Designing an antibody against a CATRA-associated small protein

A single tryptophan, set in a loop beside helices rich in aspartate, marks the site considered here on a CATRA-Associated Small Protein domain-containing protein from Pseudonocardiaceae. All structures and binding outcomes below come from computation, and none has been measured.

The target sequence, possibly one domain of the protein: MLEREARNDALDVLDDLLGWELPSDRWPEVSARLTALAAAVRANDSAGVTAATVQLELISPLMGPGMGKEPTVPPTDAVREQQAEIVDSLRDKPDDDHPRTG

The starting antibody Fv: VH: QVQLQQPGAELVKPGASVKLSCKASGYTFTDDQMHWVKQRPGRGLEWIGRISPSRGYLKYNEKFKSKATLTVDKPSSTAYMQLSSLTSEDSAVYYCARRPRDDDDAGLYWGQGTTVTVSS VL: QAVVTQESALTTSPGETVTLTCRSSTGAITSSNGVNWVQEKPDHLFTGLIGGTSRLAPGVPARFSGSLIGNKAALTITGAQTEDEAIYFCALSIDGAYVFGGGTKLTVL

In silico complex, binder last:
Amino acid sequence: MLEREARNDALDVLDDLLGWELPSDRWPEVSARLTALAAAVRANDSAGVTAATVQLELISPLMGPGMGKEPTVPPTDAVREQQAEIVDSLRDKPDDDHPRTG
Amino acid sequence: QVQLQQPGAELVKPGASVKLSCKASGYTFTDDQMHWVKQRPGRGLEWIGRISPSRGYLKYNEKFKSKATLTVDKPSSTAYMQLSSLTSEDSAVYYCARRPRDDDDAGLYWGQGTTVTVSS
Amino acid sequence: QAVVTQESALTTSPGETVTLTCRSSTGAITSSNGVNWVQEKPDHLFTGLIGGTSRLAPGVPARFSGSLIGNKAALTITGAQTEDEAIYFCALSIDGAYVFGGGTKLTVL
Repeated sequence: MLEREARNDALDVLDDLLGWELPSDRWPEVSARLTALAAAVRANDSAGVTAATVQLELISPLMGPGMGKEPTVPPTDAVREQQAEIVDSLRDKPDDDHPRTG
Repeated sequence: QVQLQQPGAELVKPGASVKLSCKASGYTFTDDQMHWVKQRPGRGLEWIGRISPSRGYLKYNEKFKSKATLTVDKPSSTAYMQLSSLTSEDSAVYYCARRPRDDDDAGLYWGQGTTVTVSS
Repeated sequence: QAVVTQESALTTSPGETVTLTCRSSTGAITSSNGVNWVQEKPDHLFTGLIGGTSRLAPGVPARFSGSLIGNKAALTITGAQTEDEAIYFCALSIDGAYVFGGGTKLTVL
């Protein structure tokens, strides 16, 4: 079972990336990081999930108003499908009676 | 009990900046997202953005990306929104809202709102 | 820009079942939109009722429920009470951003 912070941080970046606009040649890097994230989720590797999450956060659009000279595009369908599959895996809860009381 | 404490009012001059606070209590601040929402009469609710306090991860509505800056101070469990280059269109009530991430919890928990008035 | 549409006003009576709906201009609403329902009462009192489409917030009366019906999200009040007179907003996650509907004014007479 993944640590709660690792799971929640990954879900946050996964929700955000659906609204990212990046140069078209950056989406393959996002896809590679999503592949690493998916592998860490399958392995229940919380440190690996956190590492992949941080790598995705570093890719996030850094462009502010007036900074973006290159054309940007939203996520490809392949990236959207990867994102959806990982989100489903993270929200698939075999046991959510974990100790949160007190 | 989840509580989000916001100042009631801020009076500011056009062109200035204001930093709105939202002090959270009753839950673990780093577990959940903090959202910010603008309300003007007749304009409904507009989502400004959200911040995940654990690492400060951000998402903005594009309309507000150059207007609002979201930050947190984890030790004080306080979220902040700075609004820059204020104009009369920024006069509104601004809410913070906590979105729980726990499967045992749902719905948004709202602050009482801060009324920002931009006047010369 | 995604537009989220709600009925502008509905009238019901105490004890009746009323359903408020929420529609997206981008297509059918699904569970991935994580629908939230929010109640606004006078003096800007906002209460979250529903998150994740159908999960009732703690302390919210059981007469409130959330669902997907056809292409829309729905908030159903089974046995409406006079204190349910309020404005109800839905909010959807669309491409990682929240979009609020325009709100439905519910009158209970």

Antibody residues carry the prefix VH or VL and are numbered sequentially along each chain; unprefixed residues belong to the target. Each variant is built on, and compared with, the current lead. Initially this is the starting Fv, for which no reliable binding pose is predicted.

1. VH tyrosine 57 to aspartate in CDR-H2 accompanies VH aspartate 103 to leucine in CDR-H3. Neither original residue has established contacts. The variant underperforms in silico. Its pose is also uncertain, so contacts cannot explain the decline.

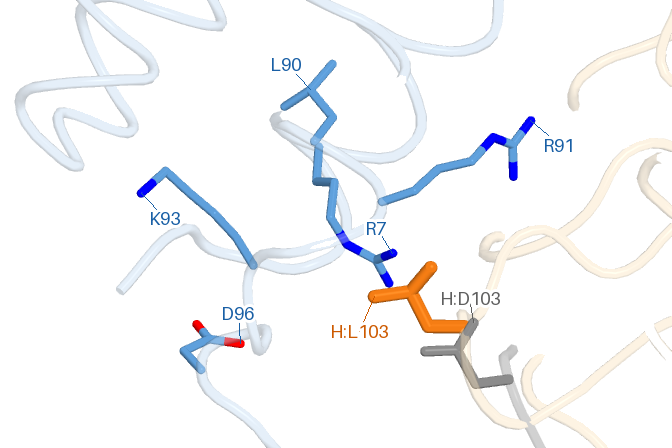
VH aspartate 103 to leucine near Arg7 and Arg91, with the old side chain gray, the new one orange and target residues blue. Throughout, dashed lines are the polar contacts of just the one model drawn; the text goes by what most predictions agree on, which may be fewer bonds.

2. VH tyrosine 57 to histidine is paired with VL aspartate 95 to leucine in CDR-L3, again without known starting contacts. Computed performance is about unchanged. VH His57 lies against Asp12 and Val13 and hydrogen-bonds to Glu57, while VL Leu95 grazes Leu18 and Gly19. These contacts bring no evident advantage, and the starting Fv remains the current lead.

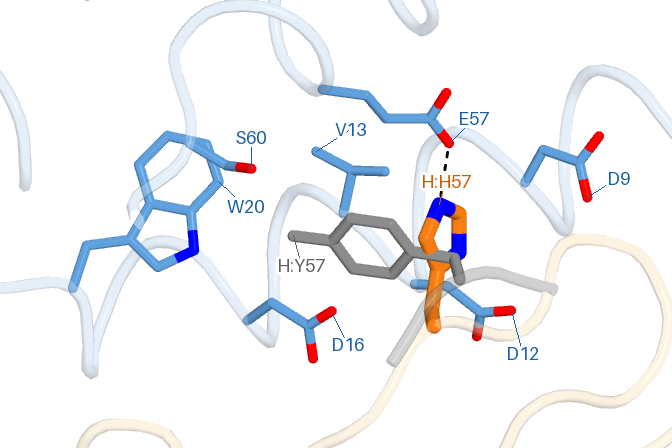
VH tyrosine 57 to histidine near Asp12, Val13 and Glu57.

3. VL arginine 55 to lysine in CDR-L2 joins VL aspartate 95 to alanine, both at positions with no defined partners yet. This variant outperforms by a wide margin in silico and becomes the current lead. VL Ala95 rests on Leu18, whereas VL Lys55 makes no lasting contact. A small, neutral side chain plausibly suits a spot near Asp15 and Asp16, although the two replacements share the credit.

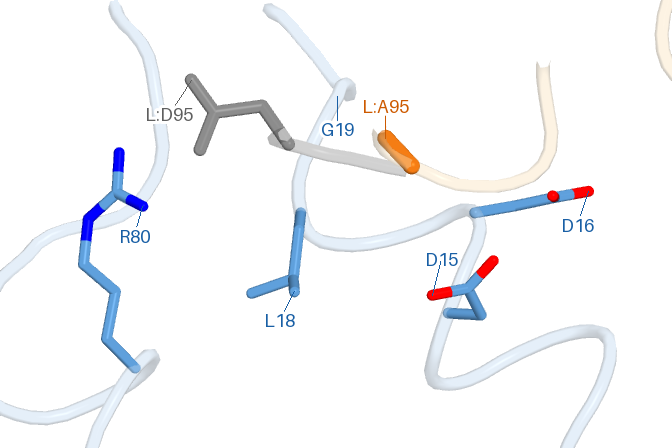
VL aspartate 95 to alanine near Asp15, Asp16 and Leu18.

4. VH arginine 101 to histidine in CDR-H3 comes with VL serine 32 to arginine and VL glycine 34 to arginine in CDR-L1. VH Arg101 touches Asn8 and forms a salt bridge with Asp12; the VL residues have no stable contacts. In silico the result is level with the current lead, which is retained. VH His101 hydrogen-bonds to Asp12, VL Arg32 pairs with Asp88, and VL Arg34 pairs with Asp15 but approaches the like-charged Arg91. Gains and costs may cancel.

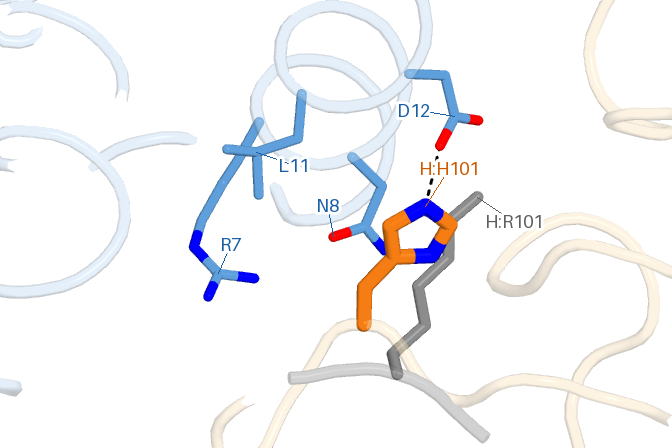
VH arginine 101 to histidine near Asn8, Leu11 and Asp12.

5. VH arginine 101 to histidine is now combined with VH alanine 106 to proline, exchanging the Asp12 salt-bridge partner and a CDR-H3 residue with no regular target contact. The pair outperforms in silico and is carried forward. In a shifted pose, VH His101 packs against Asn8 and Asp12, hydrogen-bonding to the latter, and VH Asp31, VH Gln33 and VH Asp103 gain contacts. VH Pro106 stays clear of the target but may stiffen the loop; neither replacement is tested alone.

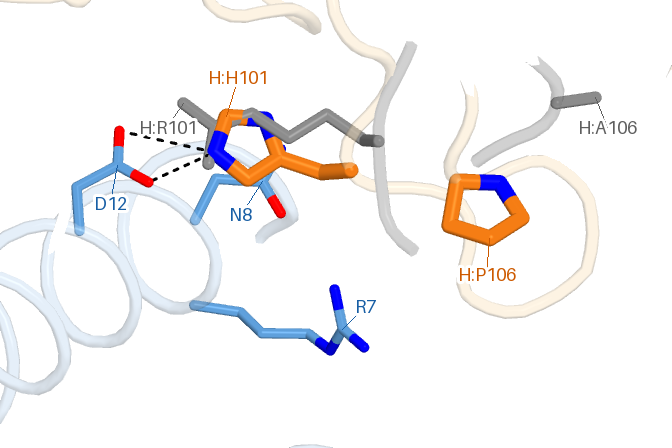
VH arginine 101 to histidine and VH alanine 106 to proline, with Arg7, Asn8 and Asp12.

6. The replacements are VH lysine 59 to phenylalanine and VL glycine 96 to serine. The lysine lies against Asp16, and the glycine brushes Asp15 and Asp16. The variant underperforms heavily in silico. VH Phe59 still meets Asp16 and VL Ser96 bonds to the backbone of Asp15 and Gly19, but the pose moves and VH Asp103 loses Arg91. Removing a positive charge beside an aspartate, or crowding the glycine position, could be responsible.

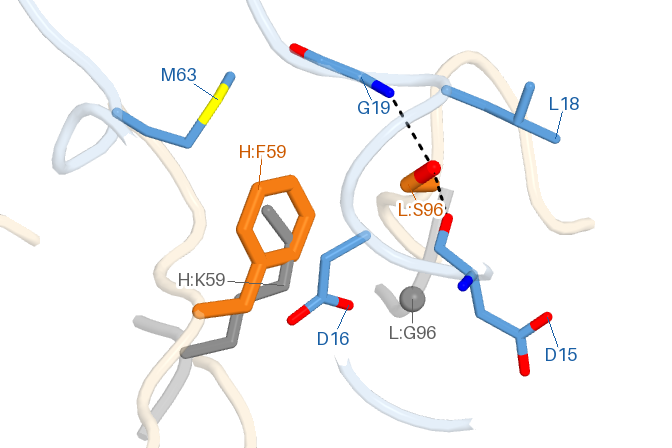
VL glycine 96 to serine and VH lysine 59 to phenylalanine near Asp15, Asp16 and Gly19.

7. VH arginine 55 to phenylalanine is made with VH histidine 101 to glutamine. The arginine forms salt bridges with Asp9 and Glu57, and the histidine bonds to Asp12. In silico, the variant falls far below the current lead. No dependable pose remains, perhaps because phenylalanine cannot compensate the paired carboxylates, though the glutamine may also contribute.

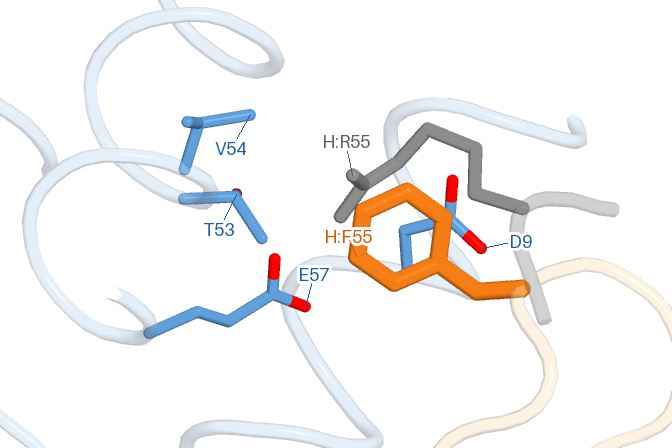
VH arginine 55 to phenylalanine near Asp9, Val54 and Glu57.

8. VH serine 52 to asparagine and VL alanine 95 to proline alter a hydrogen-bond donor to Asp12 and the contact with Leu18. Together they underperform badly in silico. VH Asn52 bonds to Asp9 and Asp12, and VL Pro95 still touches Leu18, yet the pose shifts. Extra bulk or a constrained CDR-L3 backbone may outweigh the added bonding.

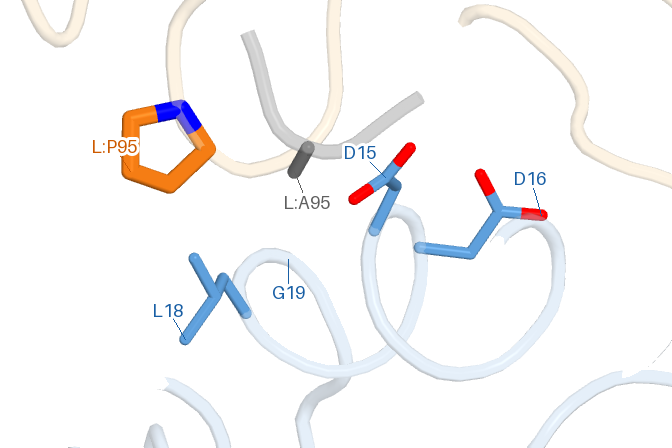
VL alanine 95 to proline near Leu18 and Gly19.

9. VH glutamine 33 to tyrosine in CDR-H1 accompanies VH histidine 101 to arginine. Both existing residues pack against Asp12 and hydrogen-bond to it. The computed outcome is a steep decline. The antibody can no longer be placed reliably, suggesting that the space around Asp12 cannot take both larger side chains.

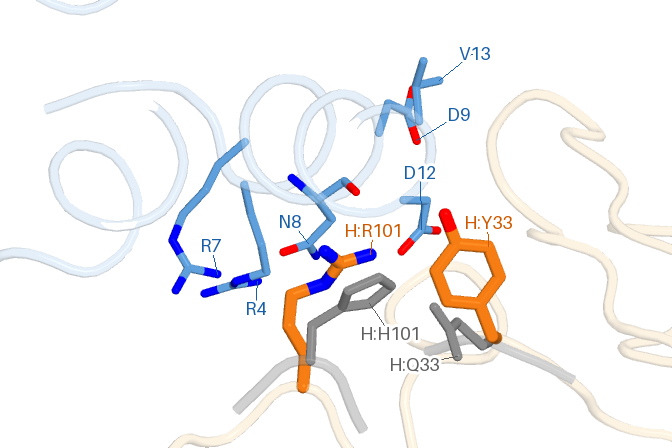
VH histidine 101 to arginine and VH glutamine 33 to tyrosine near Asn8 and Asp12, with the variant superimposed on the earlier design's pose.

10. VH arginine 50 to lysine changes a salt-bridge partner of Asp16, while VL alanine 95 to arginine changes the residue against Leu18. The variant strongly underperforms in silico. VH Lys50 keeps the bridge, but VL Arg95 only skims Gly19 and Glu21, and VH Tyr57 loses its packing on Asp12. Arginine may be too long for the alanine's place, and lysine may support neighboring residues less well.

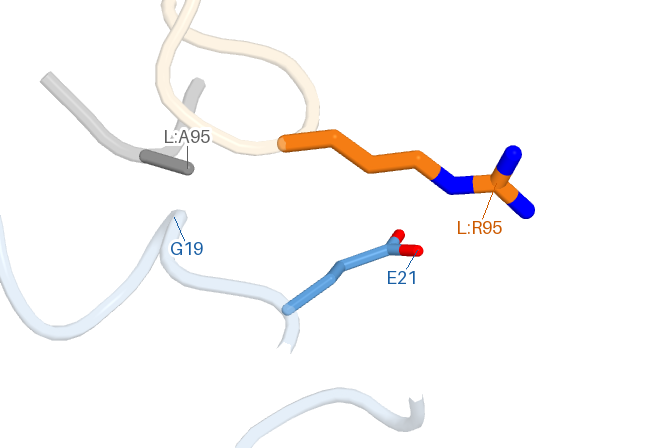
VL alanine 95 to arginine near Gly19 and Glu21, with the old binder superimposed on the new pose.

11. VH serine 52 to asparagine returns, this time with VH aspartate 104 to serine. The original serine bonds to Asp12, and the aspartate just reaches Lys93. This combination underperforms in silico. VH Asn52 again bonds to Asp9 and Asp12, VH Ser104 has no consistent partner, and packing on Arg91 and Leu18 is lost elsewhere. Both variants containing this asparagine decline, which suggests a preference for serine without proving it.

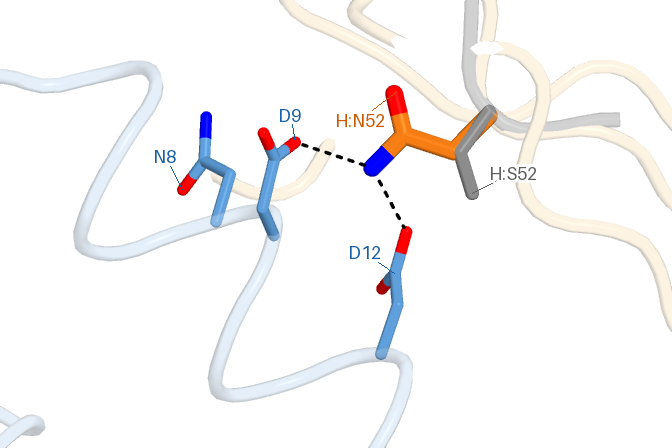
VH serine 52 to asparagine near Asn8, Asp9 and Asp12.

12. VH aspartate 31 to glycine is paired with VH serine 54 to glycine. The aspartate forms a salt bridge with Arg4; the serine touches Glu5 and bonds to Asp9. In silico, the variant underperforms by a large margin. VH Gly31 keeps only a backbone bond to Asn8, and VH Gly54 disengages. Lost polar contacts and looser loops are likely causes.

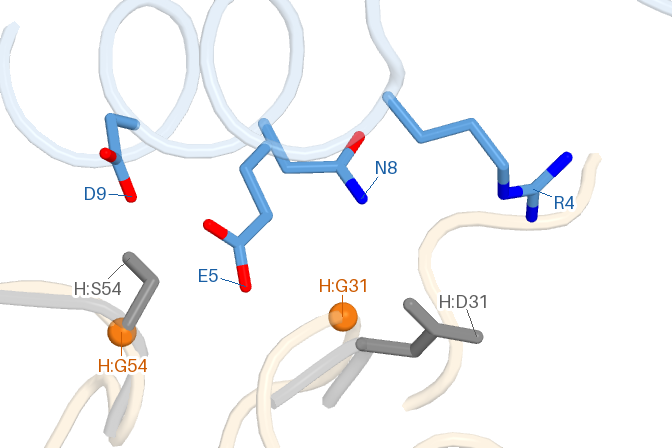
VH aspartate 31 to glycine and VH serine 54 to glycine near Arg4, Glu5 and Asp9.

13. VH serine 52 to valine, VH tyrosine 57 to isoleucine and VL alanine 95 to proline are made together. The serine bonds to Asp12, the alanine touches Leu18, and the tyrosine covers Asp12, Val13 and Glu57 while bonding to Asp16. Predicted performance drops sharply. The pose becomes uncertain, possibly because both VH replacements remove hydroxyl groups that serve aspartates.

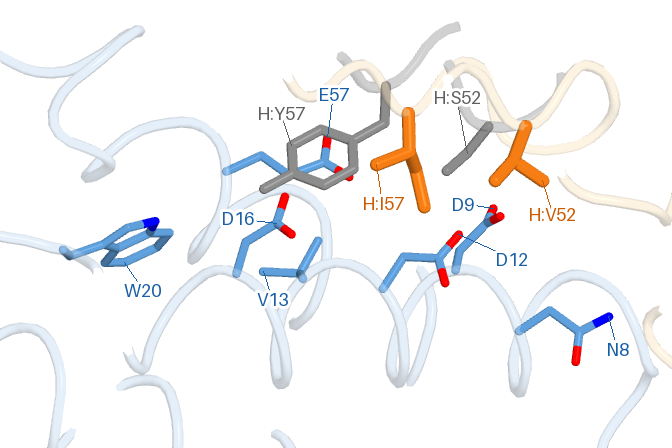
VH tyrosine 57 to isoleucine and VH serine 52 to valine near Asp12, Val13 and Asp16, with the variant superimposed on the earlier design's pose.

14. VH leucine 58 to arginine joins VL glycine 96 to tyrosine. The leucine lightly touches Asp16 and Leu62, and the glycine Asp15 and Asp16. The variant underperforms severely in silico. VH Arg58 meets Leu62, and VL Tyr96 lies on Leu18 and Gly19 and bonds to Arg80. However, the pose shifts, breaking the salt bridges from VH Arg50 to Asp16 and VH Asp103 to Arg91. As with serine, a side chain at VL position 96 may displace the antibody.

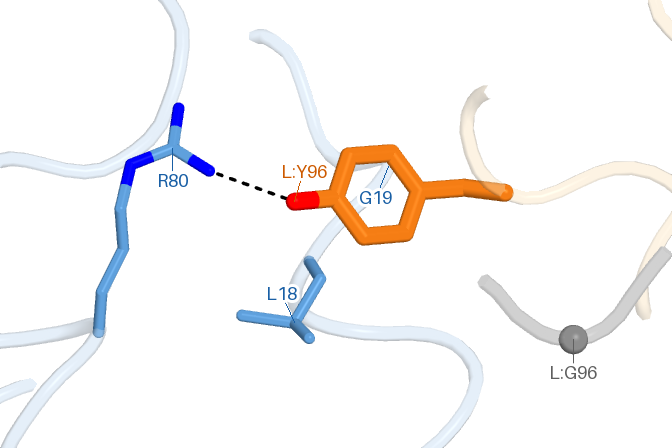
VL glycine 96 to tyrosine near Leu18, Gly19 and Arg80, with the old binder superimposed on the new pose.

15. VH histidine 101 to arginine and VL alanine 95 to aspartate restore starting residues at the contacts with Asp12 and Leu18, respectively. The reversion greatly underperforms in silico. VH Arg101 regains its Asp12 salt bridge in an altered pose, and VL Asp95 sits against Leu18 and Gly19. Returning a carboxylate to this acidic neighborhood is a plausible cost, though the arginine may share the blame.

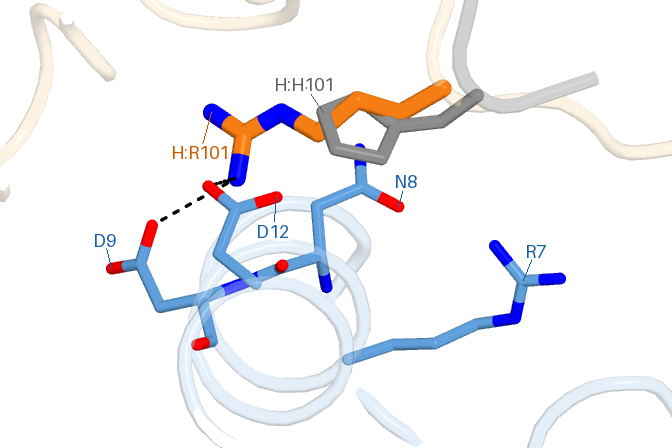
VH histidine 101 to arginine near Asn8 and Asp12.

16. VL serine 32 to arginine and VL glycine 34 to arginine are combined with VL tyrosine 98 to phenylalanine. None of the old residues holds a steady contact. The variant outperforms in silico and becomes the current lead. VL Arg32 packs on Ala84 and pairs with Asp88, while VL Arg34 pairs with Asp15 despite lying against Arg91. VL Phe98 does not engage the target. As the pose adjusts, VH Asp102 takes over Arg7 from VH Asp103, which also releases Arg91. The new salt bridges probably help, but the same arginines brought no net gain in variant 4, so VH Pro106 or VL Phe98 may matter too.

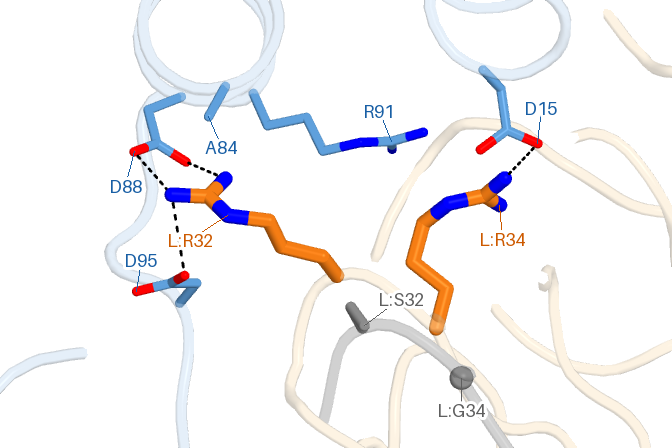
VL serine 32 to arginine and VL glycine 34 to arginine near Asp15, Ala84, Asp88 and Arg91.

Variant 16 is the best design overall, far outperforming the start in silico with a confidently predicted interface. It carries VH His101 and VH Pro106, together with VL Arg32, VL Arg34, VL Lys55, VL Ala95 and VL Phe98.

Its sequence: VH: QVQLQQPGAELVKPGASVKLSCKASGYTFTDDQMHWVKQRPGRGLEWIGRISPSRGYLKYNEKFKSKATLTVDKPSSTAYMQLSSLTSEDSAVYYCARRPHDDDDPGLYWGQGTTVTVSS VL: QAVVTQESALTTSPGETVTLTCRSSTGAITSRNRVNWVQEKPDHLFTGLIGGTSKLAPGVPARFSGSLIGNKAALTITGAQTEDEAIYFCALSIAGAFVFGGGTKLTVL

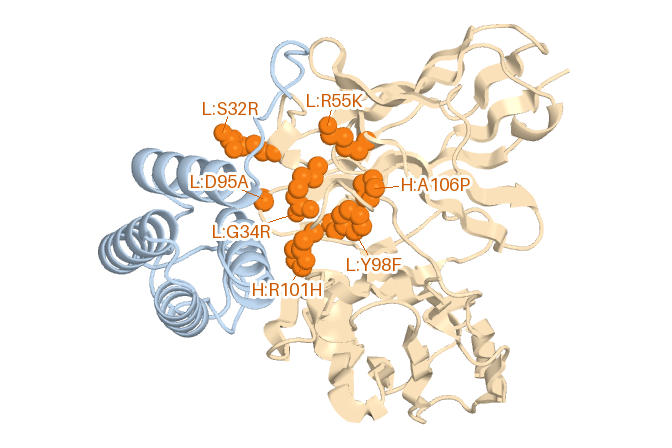
The final complex, with the target pale blue, the binder pale orange and side chains that differ from the start shown as orange spheres.

The predictions favor a binder that surrounds Asp12 with compact hydrogen-bond donors, here VH Gln33, VH Ser52 and VH His101, with VH Tyr57 lying across the helix and VH Ser54 bonding to Asp9. The surrounding carboxylates suit positive partners: VH Arg55 for Asp9 and Glu57, VH Arg50 and VH Lys59 for Asp16, VL Arg34 for Asp15, and VL Arg32 for Asp88. Arg4 and Arg7 call for the opposite charge, supplied by VH Asp31 and VH Asp102. Beside Leu18 and Gly19, the preferred residues are small and neutral, VL Ala95 and VL Gly96.

Although these preferences all come from combined replacements, the predictions argue against crowding Asp12, trading its neighbors' polar partners for hydrophobic residues or glycine, and placing bulk, charge or proline at the tip of CDR-L3.